# Exploring a nanobody interface with peptidase M52

Our target is peptidase M52, a hydrogen uptake protein from Mycolicibacterium smegmatis, and our binder is a nanobody. Every structure and binding effect here is a computed estimate, not a measurement.

Target sequence: MTVLVIGIGNEARRDDGVGIAAVHEIAQRRLPGVEAMVTSGDPGELLDAWAGVPTVIAVDAAVSPSATPGTVRRWTPADLPRDLGGVSSHALGLAGAYRLGEALGQSPGRLIVLTVDVVDVGYGFGMTDAVAGAVPDVVAVILREAGLHEAVRDV

Starting nanobody: EVQLVESGGGLVQPGGSLRLSCAASGRTSNVLSMGWYRQAPGKGRELVAGINTVTGDTGYADSVKGRFTISRDNAKNTLYLQMNSLRPEDTAVYYCAFGRRVGPGLDPSDFYYWGQGTLVTVSS

Folding the sequences together gives this model.
């Protein structure tokens, strides 16, 4: 296994399911060397899963007062803000998990974080149209970061 | 947290059939793989059958191909193992397992939740 894709969130919380939706799309592609995982974002689970993995791509929702719903953002550990402009506890937990992993020698070879701006994280299944429409864009970024190219589609 | 309870084990004659059930409770939205393992007396635990919950792909140990069928009922959160043409060497404790991780193949890379096991005895 050379790439691990981690979807962070909860499908029962509307747009907070976007990372999980992206993982489902990736898993359906049966990509050699790629594994997919879902989690609620527990730091211990993240450290155990990503330690020693060459490339980890984490996908998470970003909830903030200034969100532009459906916007896909890409972060590395160097540019991952401590609070992501007041965003959800998932993003804070991910940054903290990464720093803890460095301290404990449980680091991936590289970590890429993809966030999708979301607004509705209330109870319920199903994402808003803007966030659901972003899932293909998230998948495209995942494939690019994994060194894989999507097959050219016929018109 | 997911809790798994197996049922359907028992004593059966060679050539007979059993259907094992695994009822899941709790949050299963993060389950990407499901499977059945068995452990015979004095032996290690071995994978019998698995299913990728995203693709529906299934896989079987060579020793059970053509005789056992894994299936699931998504509405009931239940995993099944239909065991036909049972042999004495199928005698074991059978465990269901659910995992949060899946690779491109049929064998899940990591199982996280386990049931308590149900005993299957195949003898005259």
């Amino acid at each position: 296994m050379t790439v691990l894709v981690i979807g962070i969130g909860n499908e029962a919380r509307r747009d907070d399911g976007v990372g999980i939706a992206a993982v489902h799309e990736i898993a359906q592609r049966r990509l050699p060397g790629v594994e997919a995982m879902v989690t609620s974002g527990d730091p211990g689970e993240l450290l155990d899963a990503w330690a020693g993995v060459p490339t980890v791509i984490a996908v998470d929702a970003a909830v903030s007062p200034s969100a532009t719903p459906g916007t896909v953002r890409r972060w590395t550990p160097a540019d991952l803000p401590r609070d992501l402009g007041g965003v959800s506890s998932h993003a804070l937990g991910l940054a903290g998990a990464y720093r803890l992993g460095e301290a404990l020698g449980q680091s991936p070879g590289r970590l890429i974080v993809l966030t999708v701006d979301v607004v509705d994280v209330g109870y319920g299944f199903g994402m808003t149209d803007a966030v659901a429409g972003a899932v293909p864009d998230v998948v495209a970024v995942i494939l690019r970061e994994a060194g894989l190219h999507e097959a050219v589609r016929d018109v | 947290e997911v809790q798994l309870v197996e049922s359907g084990g028992g004593l059966v004659q060679p050539g007979g059939s059993l259907r094992l059930s695994c009822a899941a409770s709790g949050r299963t939205s993060n389950v990407l793989s499901m499977g059945w393992y068995r452990q015979a007396p004095g032996k290690g635990r071995e994978l019998v059958a698995g299913i990728n919950t995203v693709t529906g792909d299934t896989g079987y140990a060579d020793s059970v191909k053509g005789r056992f069928t894994i299936s699931r009922d998504n509405a009931k959160n239940t995993l099944y193992l239909q065991m036909n043409s049972l042999r004495p060497e199928d005698t074991a404790v059978y465990y269901c397992a659910f995992g949060r991780r899946v690779g491109p193949g049929l064998d899940p890379s990591d199982f996280y939740y386990w049931g308590q096991g149900t005993l299957v005895t195949v003898s005259s």

Residues are numbered sequentially along each chain, without an antibody numbering scheme.

The starting design lays CDR3 along a target strand, where binder R100 and V102 form backbone hydrogen bonds with target V38 and A36. Binder R100 and R101 make salt bridges to target E45 and E35, respectively. In CDR1, N30 and L32 rest on target V38. In CDR2, V54 meets the target helix at H24, A27 and Q28, while T55 and D57 engage target R30 in the following loop.

Each design makes substitutions in the parent, the best nanobody so far.

## 1. N30→Y/D110→F

How should N30→Y/D110→F bind relative to the starting design?

Result: Likely better, and this becomes the parent.

In CDR1, N30 touches only target V38. Tyrosine reaches further, lying against target I20, V38, T39 and S40 and hydrogen-bonding to the G9 backbone. In CDR3, D110 has no persistent contact, whereas phenylalanine rests against target E35 and removes a negative charge near that acid. Either substitution could supply the gain.

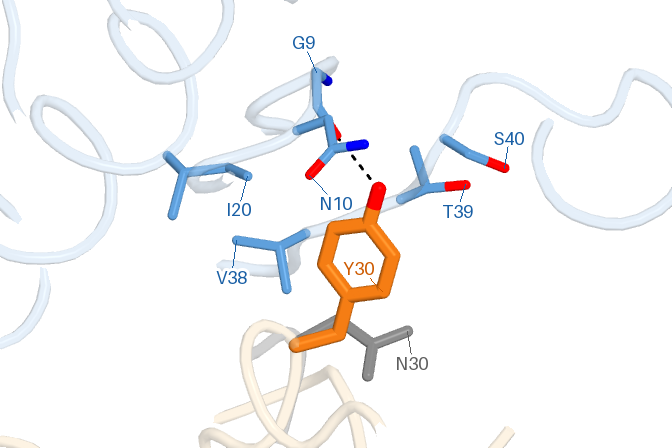
N30→Y beside target G9, I20, V38, T39 and S40, with the old side chain gray, the new one orange and target residues blue. Here and below, any dashes link polar atoms that lie close in one sampled model; the text counts only contacts that most of the models share.

## 2. L32→P

Is L32→P favourable or unfavourable for binding?

Result: Strongly unfavourable, by prediction.

This CDR1 leucine covers target M37 and V38; proline keeps only V38. Binder Y30 also picks up target H24 but loses T39 and its hydrogen bond to G9. Proline's constrained backbone probably reshapes the loop, disturbing the neighbouring tyrosine.

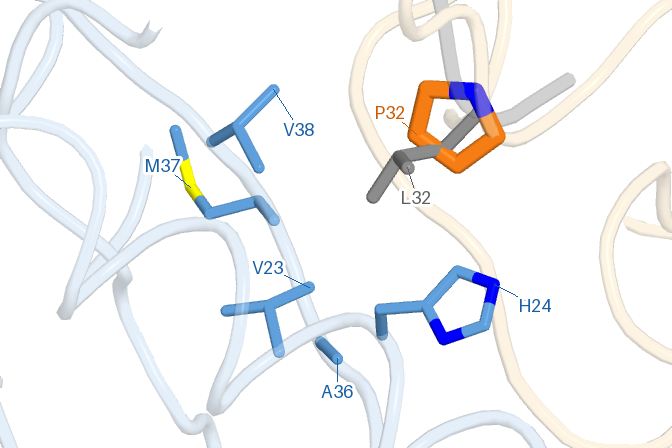
L32→P near target M37 and V38.

## 3. D57→E/P104→M

Does D57→E/P104→M undermine what the parent does well?

Result: Yes, predicted binding falls.

In CDR2, glutamate keeps the salt bridge to target R30 and adds packing there. In CDR3, the parent's proline only grazes target L31, G33 and V34, while methionine lies against R30, L31 and P32. These added contacts do not explain the loss, though two more flexible side chains may cost more to order.

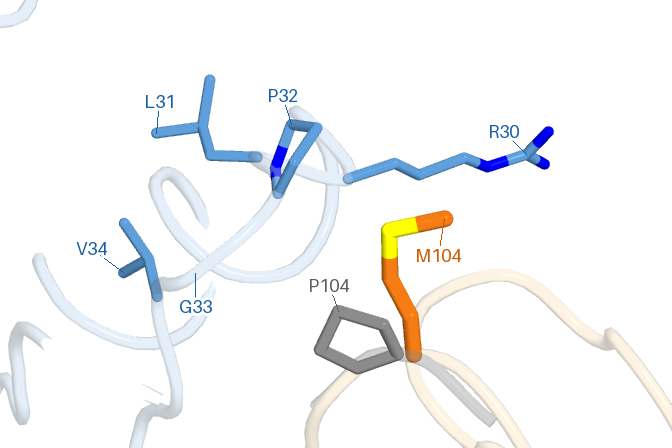
P104→M beside target R30, L31 and P32.

## 4. Y30→F/V102→H

Is Y30→F/V102→H worth making?

Result: Probably not; a large loss of binding is predicted.

The model cannot place this nanobody reliably. Phenylalanine lacks the hydroxyl that likely bonds Y30 to target G9, and histidine puts a larger, polar ring where CDR3 pairs with target A36. We cannot separate their effects.

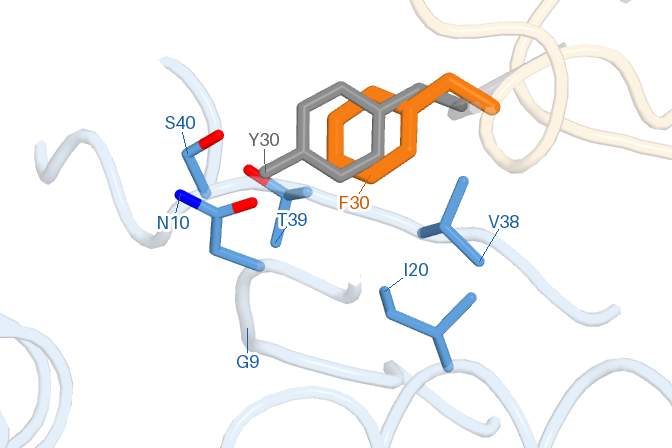
Y30→F with target G9, I20, V38 and S40.

## 5. T55→V/D57→E

Would you keep T55→V/D57→E or drop it?

Result: Drop it; binding is expected to suffer.

In CDR2, T55 touches target Q28 and R30, but the similarly sized, nonpolar valine retains only Q28. Binder E57 preserves the salt bridge to target R30. Both designs containing D57→E fall behind, which casts suspicion on it without isolating it.

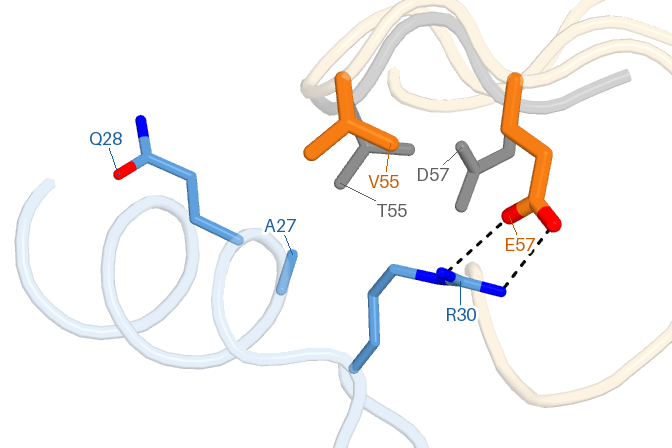
T55→V/D57→E near target A27, Q28 and R30.

## 6. Y30→W/R101→M

What binding do we expect from Y30→W/R101→M?

Result: Likely much weaker than the parent's.

Tryptophan merely brushes target V38, giving up the tyrosine's hydrogen bond and broad packing, so a bigger ring need not cover more surface. In CDR3, methionine keeps target M37 but loses L4 and, being uncharged, the E35 salt bridge. Both losses could matter.

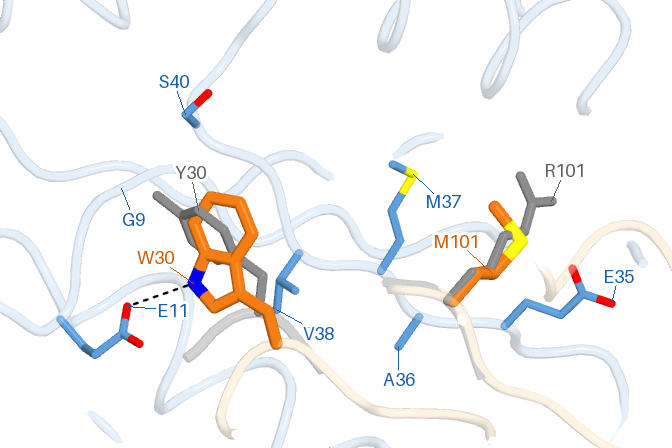
Y30→W/R101→M with target G9, E35, M37 and V38.

## 7. R100→F/R101→Y

Does R100→F/R101→Y help or hinder binding?

Result: It is predicted to hinder it severely.

No dependable bound arrangement emerges. Aromatic rings cannot reproduce the arginines' salt bridges to target E45 and E35, and their bulk may disrupt CDR3's pairing with the strand. The pair does not tell us which arginine matters.

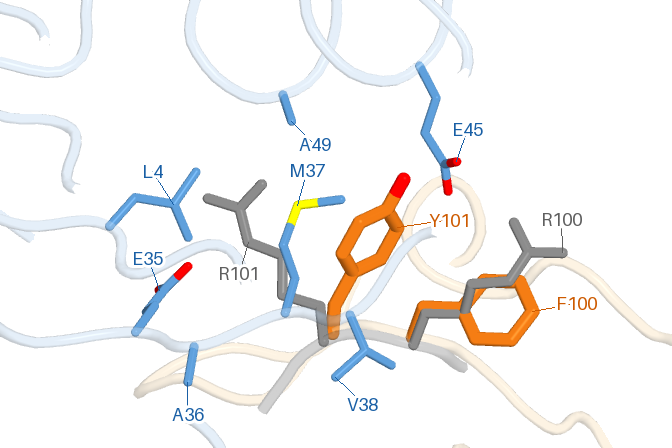
R100→F/R101→Y laid onto the parent's pose, near target E35, M37, V38 and E45.

## 8. T55→W

Does T55→W compromise the parent's hold on the target?

Result: Yes, and the predicted loss is large.

Tryptophan keeps target R30 and trades Q28 for packing and a hydrogen bond to the backbone of A27. That looks attractive, so the contacts alone do not account for the result. Perhaps fitting such a large ring at the helix end strains CDR2.

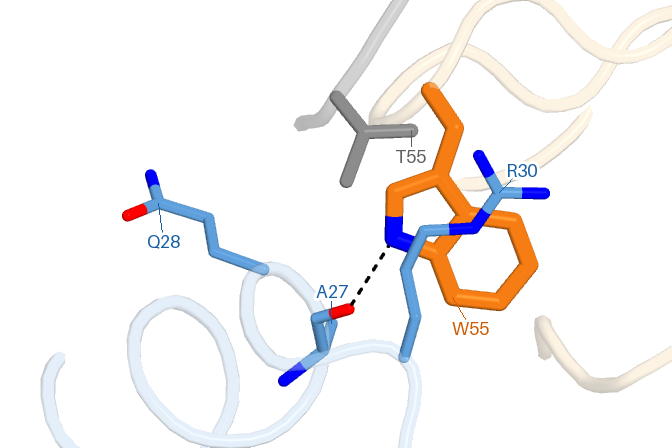
T55→W beside target A27, Q28 and R30.

## 9. G103→A

Is one extra methyl group, G103→A, worth adding?

Result: Probably not; binding is predicted to drop sharply.

This CDR3 glycine scarcely meets target V34 and E35, and alanine gains contact with E35. The loss suggests that the loop needs a backbone shape glycine adopts easily, or that there is little room for a side chain.

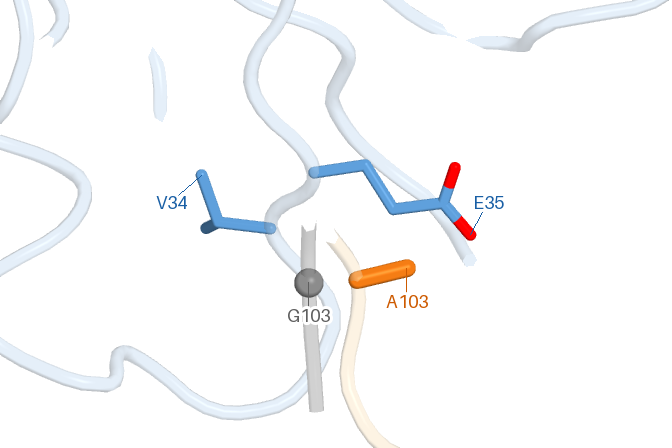
G103→A beside target V34 and E35.

## 10. R100→G/R101→P

Should we keep R100→G/R101→P?

Result: No; modelled binding suffers badly.

The nanobody's position becomes uncertain. Neither residue can form the parent's salt bridges to target E45 and E35. Flexible glycine followed by proline is also a poor recipe for a strand, and may undo the backbone pairing with target V38 and A36.

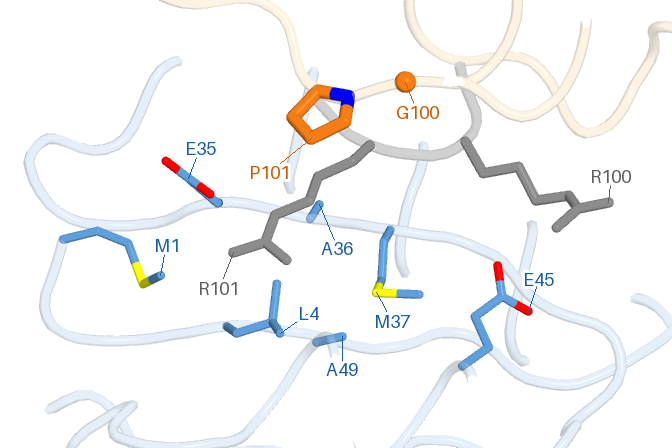
R100→G/R101→P laid onto the parent's pose, near target L4, E35, M37 and E45.

## 11. R27→L/T55→D

How should R27→L/T55→D compare with the parent?

Result: Binding is likely far worse.

In CDR1, R27 only skims target N10, and leucine finds no lasting contact. Binder D55 replaces threonine's packing on target Q28 and R30 with a salt bridge to R30. Binder D57 already serves that arginine, so a second acid may be redundant or repel the first, although R27→L could also contribute.

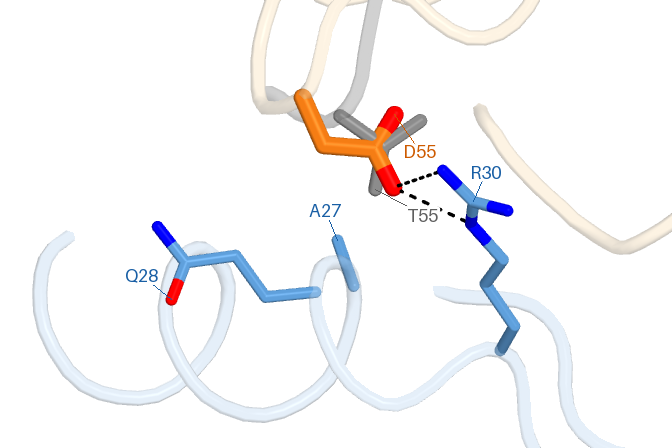
T55→D near target Q28 and R30.

## 12. G103→L

Is G103→L favourable or unfavourable?

Result: Very unfavourable, according to the model.

Glycine's light touch on target V34 and E35 gives way to a complex that cannot be modelled with confidence. Together with alanine, this suggests that the position has little tolerance for a side chain.

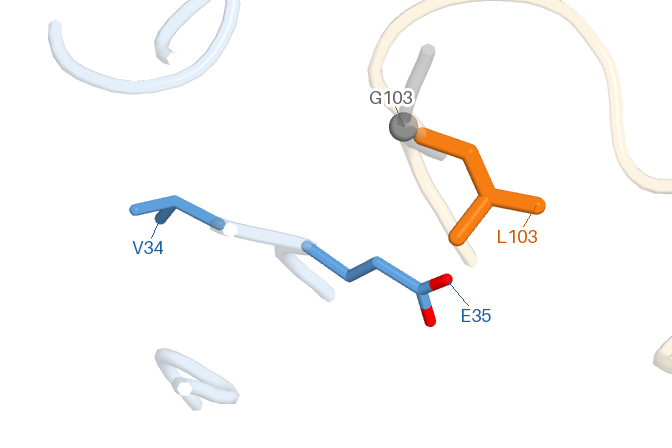
G103→L beside target V34 and E35.

## 13. T55→W/V102→M

Does T55→W/V102→M undermine the parent's interface?

Result: Yes, predicted binding is much reduced.

Binder W55 touches only target R30, losing Q28. Binder M102 keeps the backbone bond to target A36 and reaches A27. T55→W already does great harm alone, so we learn only that methionine does not rescue it.

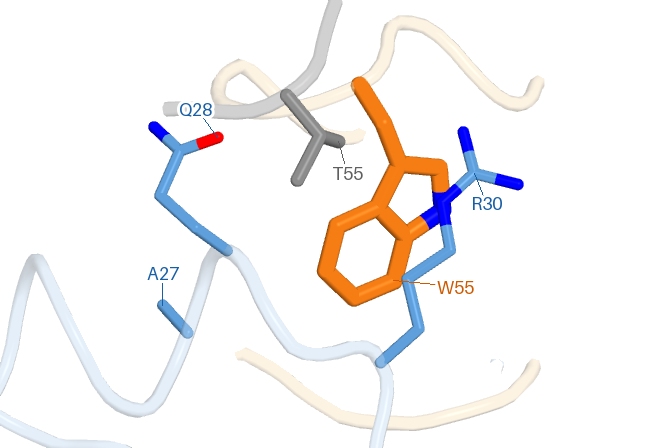
T55→W with target A27, Q28 and R30.

## 14. R27→Y

Is R27→Y worth it?

Result: Not for binding; little change is expected, and the parent stays.

Tyrosine exchanges a glancing contact with target N10 for packing against target F125. Aromatic rings can pair well, but this CDR1 position appears peripheral. Its tolerance also hints that T55→D is the costlier substitution in design 11.

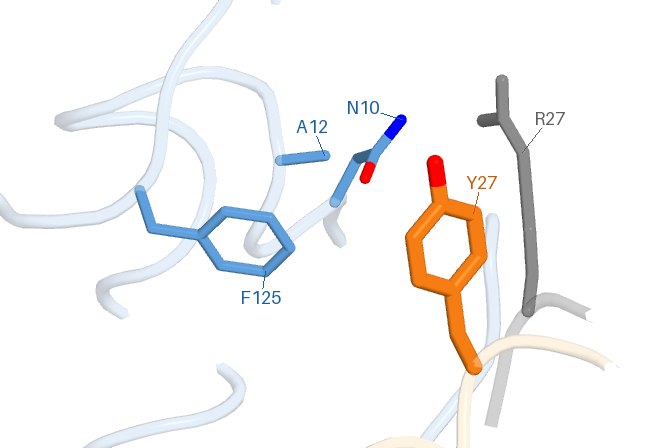
R27→Y near target N10, A12 and F125.

## 15. R100→S

Would you keep or drop R100→S?

Result: Keep it; predicted binding improves, giving a new parent.

Serine gives up the salt bridge to target E45 but preserves the packing and backbone pairing with V38. It also adds a hydrogen bond to the V38 backbone. A short hydroxyl side chain seems to secure the strand more usefully than a long, mobile arginine. The losses in designs 7 and 10 are therefore unlikely to reflect the missing E45 bridge alone.

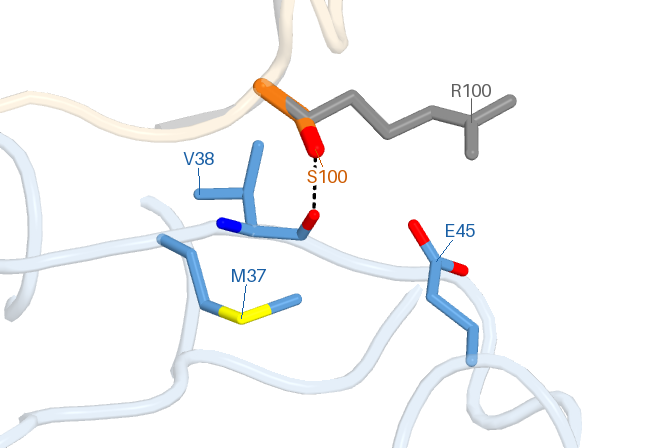
R100→S with target M37, V38 and E45.

## 16. L106→I/D107→S

What do we expect of L106→I/D107→S against this parent?

Result: Likely stronger binding, so both substitutions carry forward.

Neither leucine nor isoleucine at CDR3 position 106 makes sustained target contact. Binder D107 sits close to the like charge of target E35, and serine removes that pairing without making a contact of its own. Relief of repulsion is the plausible explanation, though isoleucine might help shape the loop.

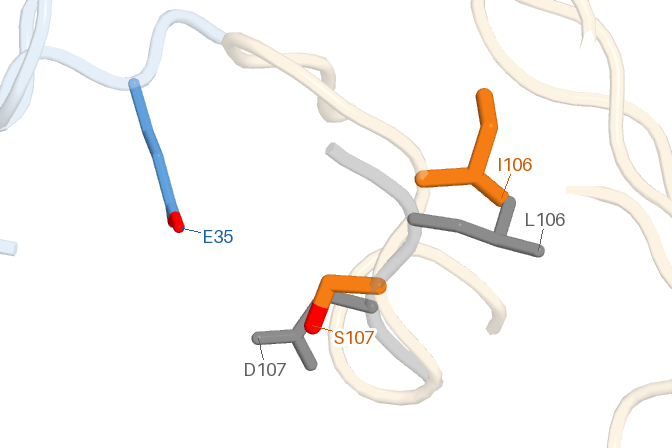
L106→I/D107→S near target E35.

## 17. V102→M

Is V102→M favourable or unfavourable on its own?

Result: Unfavourable; predicted binding declines.

Methionine retains valine's backbone bond and packing with target A36 and extends to V23 and A27 on the helix. Binder T55 gains target Q28, but V54 loses its packing and hydrogen bond there, and binder Y30 loses target I20. The longer side chain seems to shift the other loops out of place.

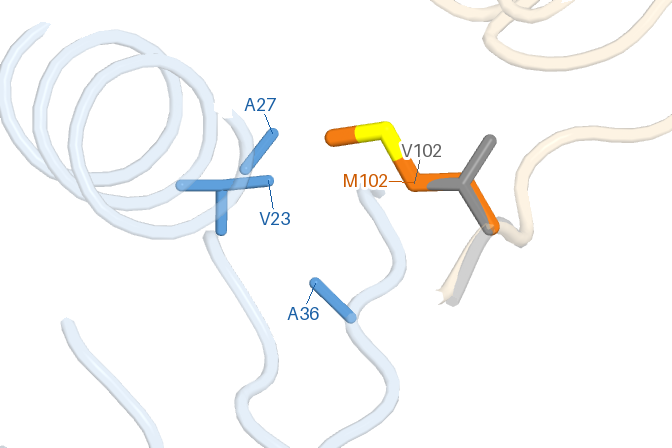
V102→M beside target V23, A27 and A36.

## What this target wants from a binder

The best is design 16, carrying N30→Y/R100→S/L106→I/D107→S/D110→F. It has a confidently modelled interface and is predicted to bind far better than the starting nanobody.

Final nanobody: EVQLVESGGGLVQPGGSLRLSCAASGRTSYVLSMGWYRQAPGKGRELVAGINTVTGDTGYADSVKGRFTISRDNAKNTLYLQMNSLRPEDTAVYYCAFGSRVGPGISPSFFYYWGQGTLVTVSS

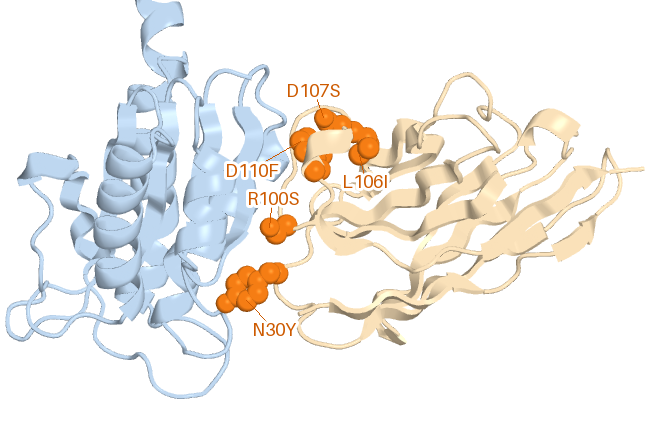
The final complex, with the target pale blue, the binder pale orange and side chains that differ from the start as orange spheres.

The predictions favor a CDR3 that pairs its backbone with target A36 and V38, using a small hydroxyl side chain at binder position 100, compact valine at 102 and glycine at 103. Around target E35, they favor keeping positive binder R101 and having uncharged residues at 107 and 110, although these were only changed in pairs.

In CDR1, the preferred designs use Y30 to cover target I20 and V38 through S40 while bonding to G9, supported by binder L32. In CDR2, they keep V54 against the target helix, with small, neutral T55 and a single acid, D57, at target R30.

The modelling argues against proline at binder position 32, bulk at 55 or 102, side chains at 103 and acids near target E35. Extra contacts often accompany weaker predicted binding, so judge each substitution by how well all three loops remain seated.